Fitting a nanobody to a UPF0102 protein

A surface that mixes hydrophobic side chains with charged groups and exposed backbone poses two problems at once: a binder must cover the oily parts closely while leaving the polar groups with partners or with water. The site considered here, on the UPF0102 protein SAMN02745126_04698 from Pseudomonadota, is such a surface.

The target sequence is: MTTETRQKAHRLGHTAEWRAVWRLRLAGYSIIARRYKTKLGEIDIVARRGSVLAFVEVKARADLETAAFALHGRQFGRVARAASLFVARHPQYAAHSLRFDAVLVVGMWPRHLPDVWRAPE

The starting nanobody is: DVQLQASGGGSVQAGGSLRLSCVASQNISRFLMMGWYRQVPGSQRERVALILGDITDYAGSVEGRFTISRDNAKNSIYLQMNNLKPEDSAVYYCRALHRGPYWGQGTQVTVSS

Backbone model:
Amino acid sequence: MTTETRQKAHRLGHTAEWRAVWRLRLAGYSIIARRYKTKLGEIDIVARRGSVLAFVEVKARADLETAAFALHGRQFGRVARAASLFVARHPQYAAHSLRFDAVLVVGMWPRHLPDVWRAPE
Amino acid sequence: DVQLQASGGGSVQAGGSLRLSCVASQNISRFLMMGWYRQVPGSQRERVALILGDITDYAGSVEGRFTISRDNAKNSIYLQMNNLKPEDSAVYYCRALHRGPYWGQGTQVTVSS
């Protein structure tokens, strides 16, 4: 991947994250954190609405199928471990229902998919 | 692993309708995506319709004529195909994306002039 291509991909990801934030705020979510990084993994957006604490993955692609496959390839195990650290460091959310969501940005359109992943039983 | 059983194919005259069904071996409420693809011999499988949560997506050639739907109680998705054309003739495949991608067995749709 060339330097120009990498820079374009970075700009698209930045724009997609902003659109995801906007979409979530319109749906009544408060944005608690963005790009939350830990040694165990990273979370694109942490958002809250009522008793739900959502850990949100953002994927931006030209079409819905490609975005869905990009989401499927995401290592949610790492996201779940990072989410556990987040809750441990922010005990005010200990009683919240934890949910793993996605926002798929197809072109310029953010689409929110709640509850796309649950940890294995 | 997920097993997918597609059915509902058959022969129909142009302008007719068919309804395809795909039954999964486990609860589909947790699937990231399900959908229908089709293949004409000698060509790659092409996307026909996808469903992700409440979002549906269609190939341009079928939009307005085909409708994908989901019934979680029956662990099934459906493809209602209206106003069928000869170019819709193909083997139709159900696909699911859960922990991995899965394909069902194909069901033949033949539309005669």

Every structure and every verdict on binding below comes from computation rather than experiment. Residues are numbered sequentially along each chain, not by an antibody scheme.

At the start, the binder's Leu32, Met33, Arg95 and Leu97 cover a patch around the target's helical Phe69, Leu71 and His72. Binder Leu52 and Ile55 lie against target Leu64 and Leu113, while binder Arg30 reaches Asp115 in a target loop. Each step makes one mutation in the baseline, the best design so far.

Step 1, L97N in CDR3, is predicted to be harmful. Leucine rests against the target's Phe69 and His72, whereas the asparagine variant cannot be placed reliably on the target. A polar amide is probably a poor substitute for hydrocarbon beside these rings.

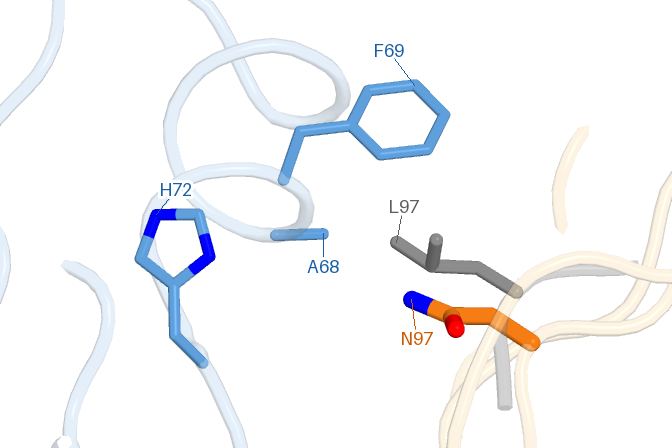
L97N, with the old side chain in gray, the new one in orange and target Ala68, Phe69 and His72 in blue. Only one of the repeated predictions is pictured each time, with dashes for its possible hydrogen bonds; the discussion ignores those that don't recur across predictions.

In step 2, I55Y in CDR2 is predicted to be harmless, ranking about level with the baseline. Tyrosine keeps isoleucine's contacts with target Arg111 and Leu113, gives up Leu64 and forms a hydrogen bond to the backbone of His112. Even with some added packing elsewhere, gains and losses appear to cancel, and Ile55 stays.

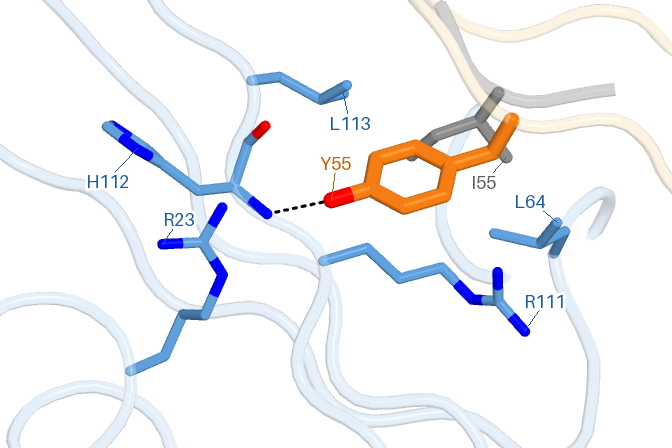
I55Y among target Arg23, Leu64, Arg111, His112 and Leu113.

Step 3 makes L52V, also in CDR2, and the design ranks higher. Leucine touches target Leu64 and Leu113; valine touches Leu64 and Ala68, and the binder's Leu32 now reaches that alanine too. The shorter side chain may let the nanobody settle closer to the helical patch. Val52 joins the baseline.

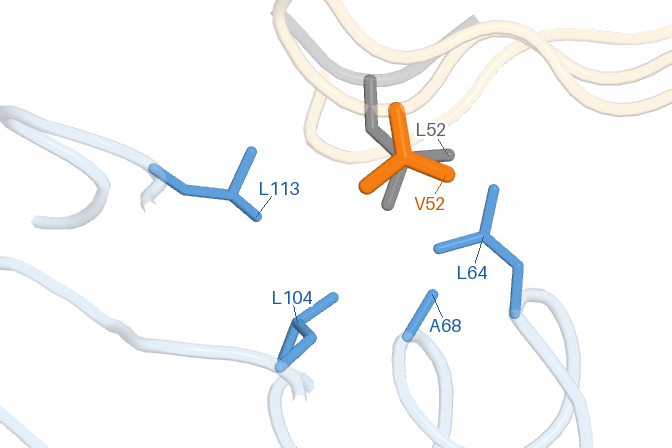
L52V with target Leu64, Ala68, Leu104 and Leu113.

I55D, in step 4, is far inferior by the score. Isoleucine lies against target Leu64, Arg111 and Leu113, but with aspartate no trustworthy model of the complex emerges. Although the arginine might seem to invite an acid, the likelier reading is that the two leucines make a charge costly here.

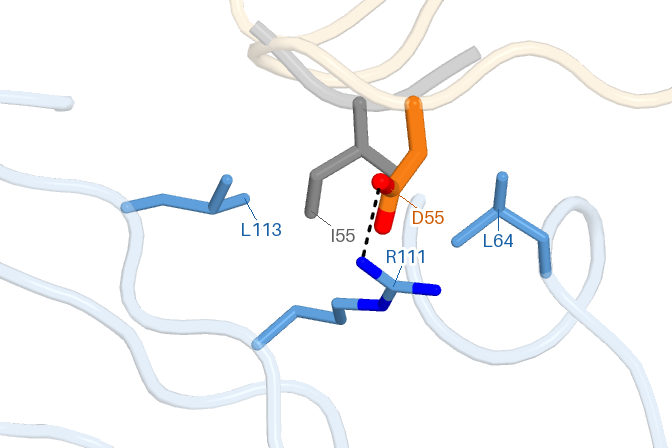
I55D beside target Leu64, Arg111 and Leu113.

Step 5, L32T in CDR1, is expected to reduce affinity. Leucine spans target Ala68, Leu71 and His72, while the smaller, more polar threonine reaches only Ala68. The backbone hydrogen bond from binder His98 to target His72 also disappears, suggesting that CDR1 packing helps support the CDR3 contact.

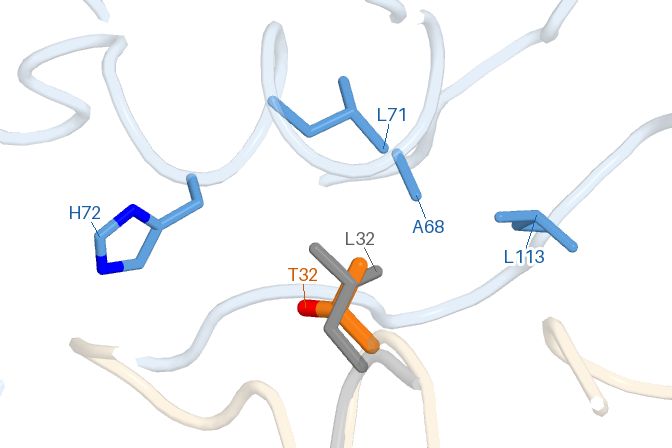
L32T with target Ala68, Leu71, His72 and Leu113.

With G100P in CDR3, step 6 ranks lower. Glycine only grazes target His72, and proline makes no lasting contact. Farther away, binder Arg30 parts from target Arg118 and binder Leu32 from target His72, although binder Met33 gains target Glu65. Proline's constrained backbone may reshape the loop and shift the whole nanobody.

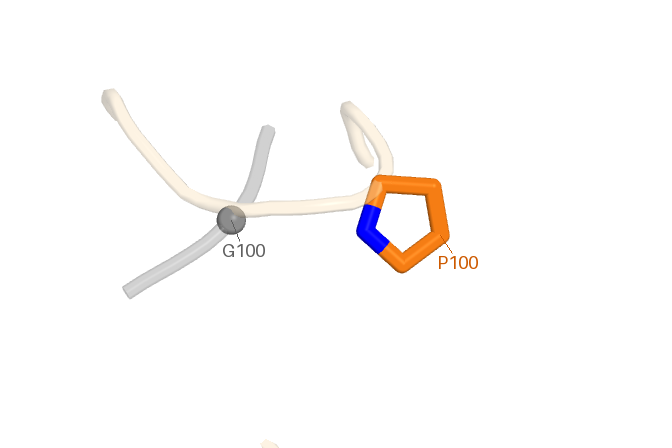
G100P, with the old binder laid onto the new pose and no target residue near enough to draw.

Step 7 introduces G53R in CDR2, which is expected to enhance affinity. Where glycine merely brushes target Leu113, arginine lies against it and hydrogen-bonds to the backbone of Pro114 and Asp115. Its hydrocarbon stem and polar tip seem well matched to a leucine bordered by exposed backbone. Arg53 is carried forward with Val52.

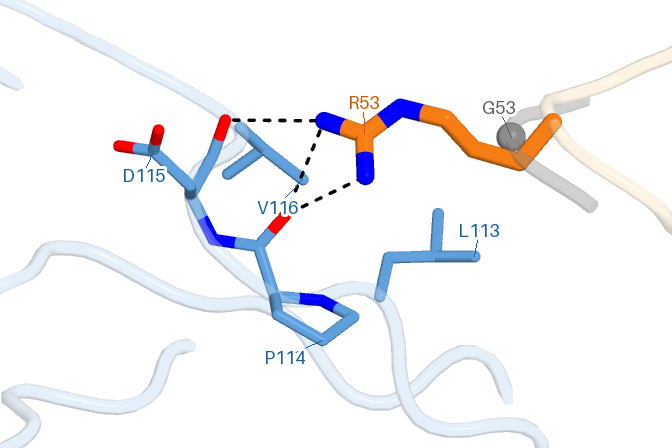
G53R alongside target Leu113, Pro114, Asp115 and Val116.

In step 8, L97I ranks far lower. Isoleucine still touches target Phe69 and His72, as leucine does, but the backbone of neighboring binder His98 loses its hydrogen bond to His72. The two side chains are isomers, so shape is the probable cause: branching next to the main chain may disturb the loop.

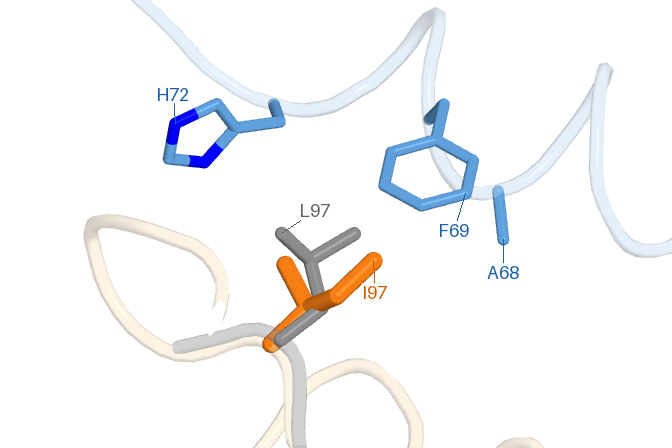
L97I beside target Ala68, Phe69 and His72.

R30T, the CDR1 mutation of step 9, is inferior by the score. Arginine forms a salt bridge with target Asp115, hydrogen-bonds to its backbone and rests against Arg118 despite their like charges. Threonine holds no consistent contact, presumably because it lacks both the reach and the charge.

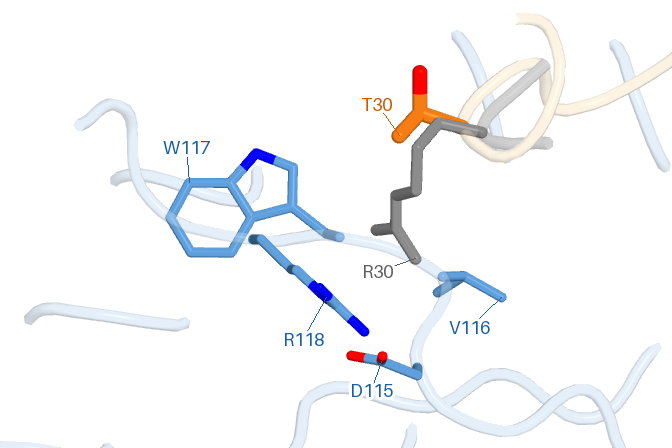
R30T with target Asp115, Val116, Trp117 and Arg118.

Step 10, L97A, is predicted to be very harmful. Leucine's packing against target Phe69 and His72 gives way to a complex too uncertain to interpret. Taken with asparagine and isoleucine, alanine suggests that nonpolar character alone is insufficient, and that leucine's size and shape both matter.

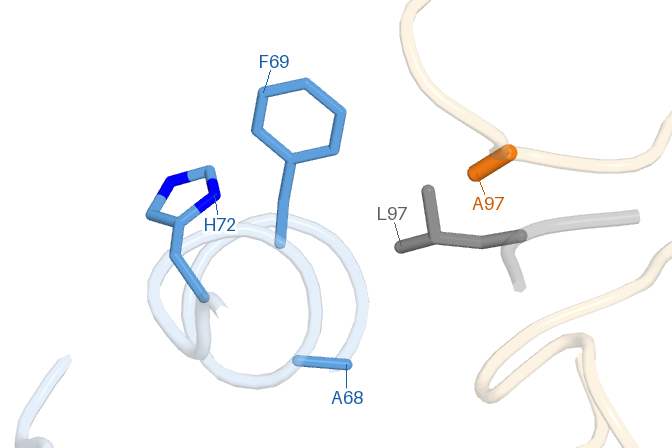
L97A with target Ala68, Phe69 and His72.

In step 11, R30W is expected to reduce affinity sharply. Tryptophan loses arginine's bonds to target Asp115 and only skims Arg118. Since a small and a large neutral residue both fall short, the position appears to depend on a flexible, positively charged side chain.

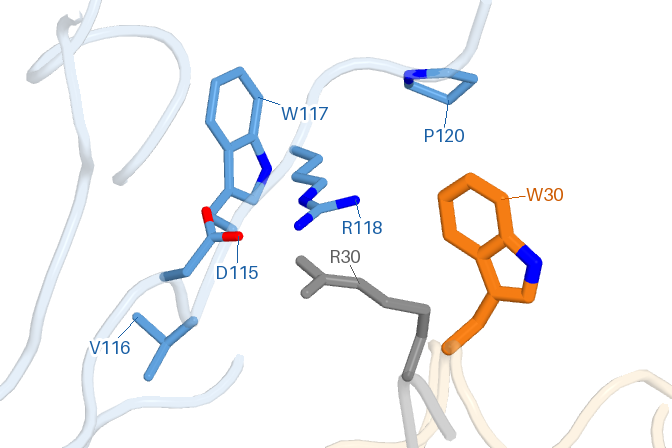
R30W near target Asp115, Val116, Trp117, Arg118 and Pro120.

Step 12 makes R53K and ranks lower. Lysine keeps the positive charge and the contact with target Leu113, but not the hydrogen bonds to the Pro114 and Asp115 backbone. Contact with target Ala68 also passes from binder Met33 to Val52. Arginine's broad array of hydrogen bond donors probably counts for more than charge alone.

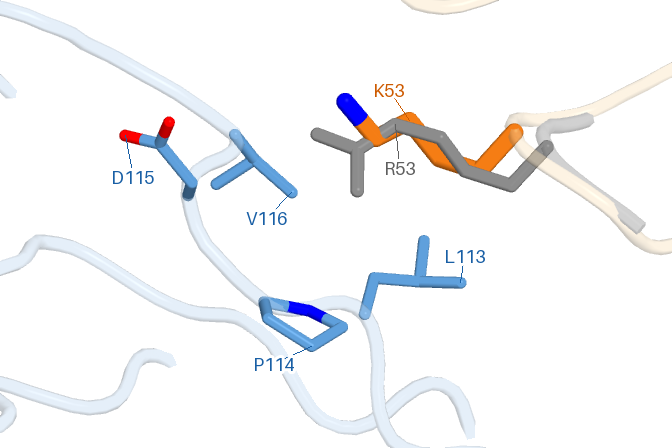
R53K alongside target Leu113, Pro114, Asp115 and Val116.

H98T in CDR3, step 13, is predicted to be harmful. Both residues make the same hydrogen bond to target His72 through their backbone, so the contacts do not explain the difference. His98 stays.

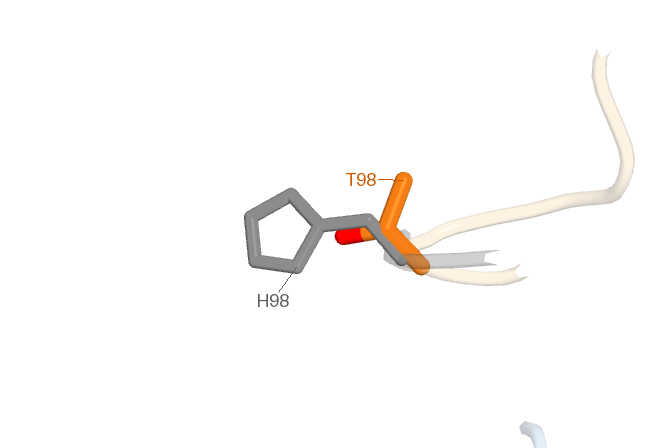
H98T, with no target residue close enough to be shown.

In step 14, R53H is inferior by the score. Like lysine, histidine touches target Leu113, misses the backbone of Pro114 and Asp115, and brings the same rearrangement around Ala68. The repeated pattern supports the inference that arginine's advantage lies in those hydrogen bonds.

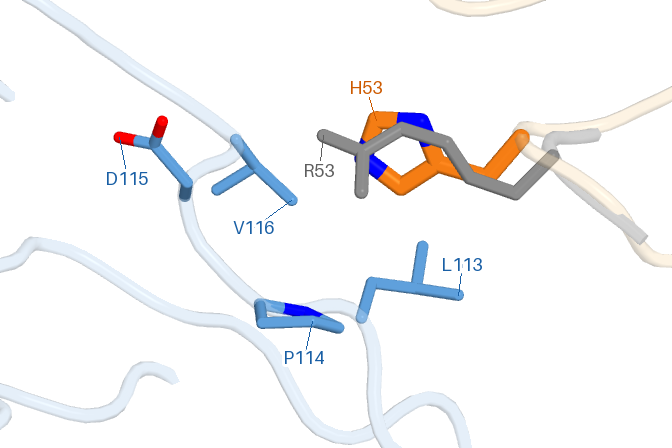
R53H with target Leu113, Pro114, Asp115 and Val116.

Step 15, P101A in CDR3, is predicted to be helpful. Proline has no stable contact with the target, and alanine makes only a glancing one with Phe69. That hardly explains the gain, though removing the proline ring may let the loop sit more comfortably. Ala101 enters the baseline.

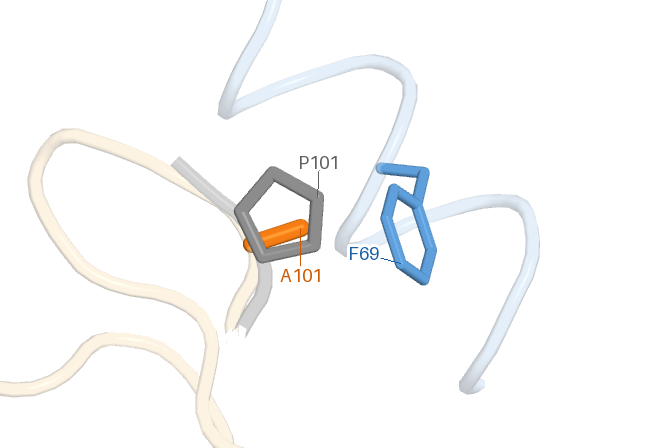
P101A near target Phe69.

With R95K in CDR3, step 16 ranks far lower. Arginine lies against target Phe69, whereas lysine just brushes Glu65. Binder Met33 likewise trades Phe69 for Glu65, and binder Leu97 loses target Ala68. A flat guanidinium group can pack against an aromatic ring in a way that lysine's amine apparently does not reproduce here.

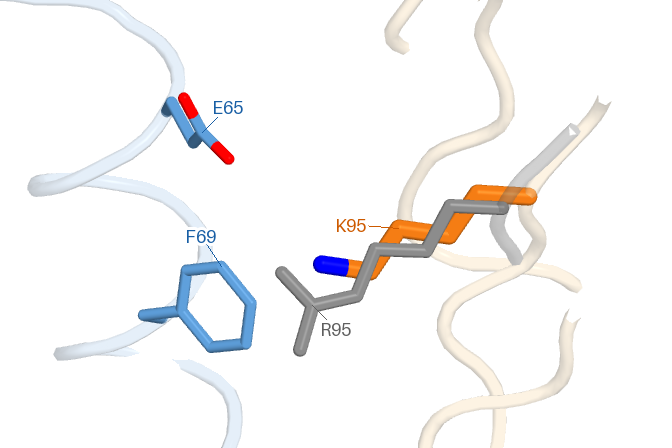
R95K with target Glu65 and Phe69.

The best design carries L52V, G53R and P101A. It ranks far higher than the starting nanobody, and its interface is predicted with moderate confidence.

Its sequence is: DVQLQASGGGSVQAGGSLRLSCVASQNISRFLMMGWYRQVPGSQRERVALIVRDITDYAGSVEGRFTISRDNAKNSIYLQMNNLKPEDSAVYYCRALHRGAYWGQGTQVTVSS

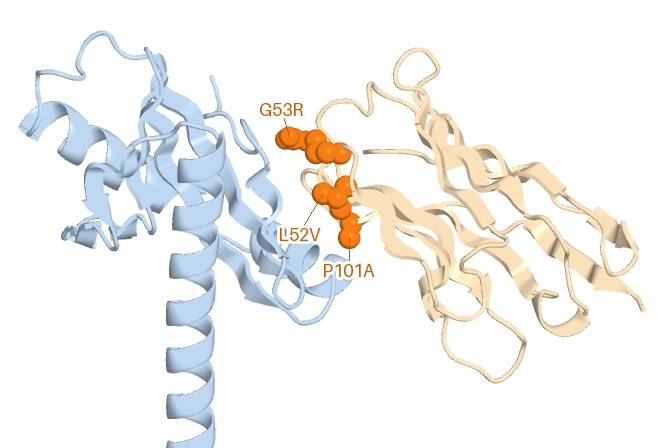
The whole final complex, with the target in pale blue, the binder in pale orange and the side chains changed by L52V, G53R and P101A as orange spheres.

On the target's helical patch, the predictions favor closely fitted packing: leucines at binder positions 32 and 97, with Met33 and Arg95 against target Phe69. The backbone of binder His98 and Arg99 hydrogen-bonds to target His72, and framework Tyr37 to target Glu65. Around target Leu64 and Leu113, they favor a compact valine at binder position 52 and a sizable uncharged residue at 55, either isoleucine or tyrosine. For the target loop around Asp115, they favor arginines at binder positions 30 and 53, the first supplying a salt bridge and both reaching the backbone.

In CDR3, the predictions also prefer histidine to threonine at 98, and glycine at 100 and alanine at 101 to proline. They argue against an acid at 55, a smaller or more polar residue at 32 or 97, and a neutral one at 30. Even conservative exchanges, such as isoleucine for Leu97 or lysine for Arg53 or Arg95, are expected to reduce affinity, so this surface appears to select for side-chain shape as well as chemical class.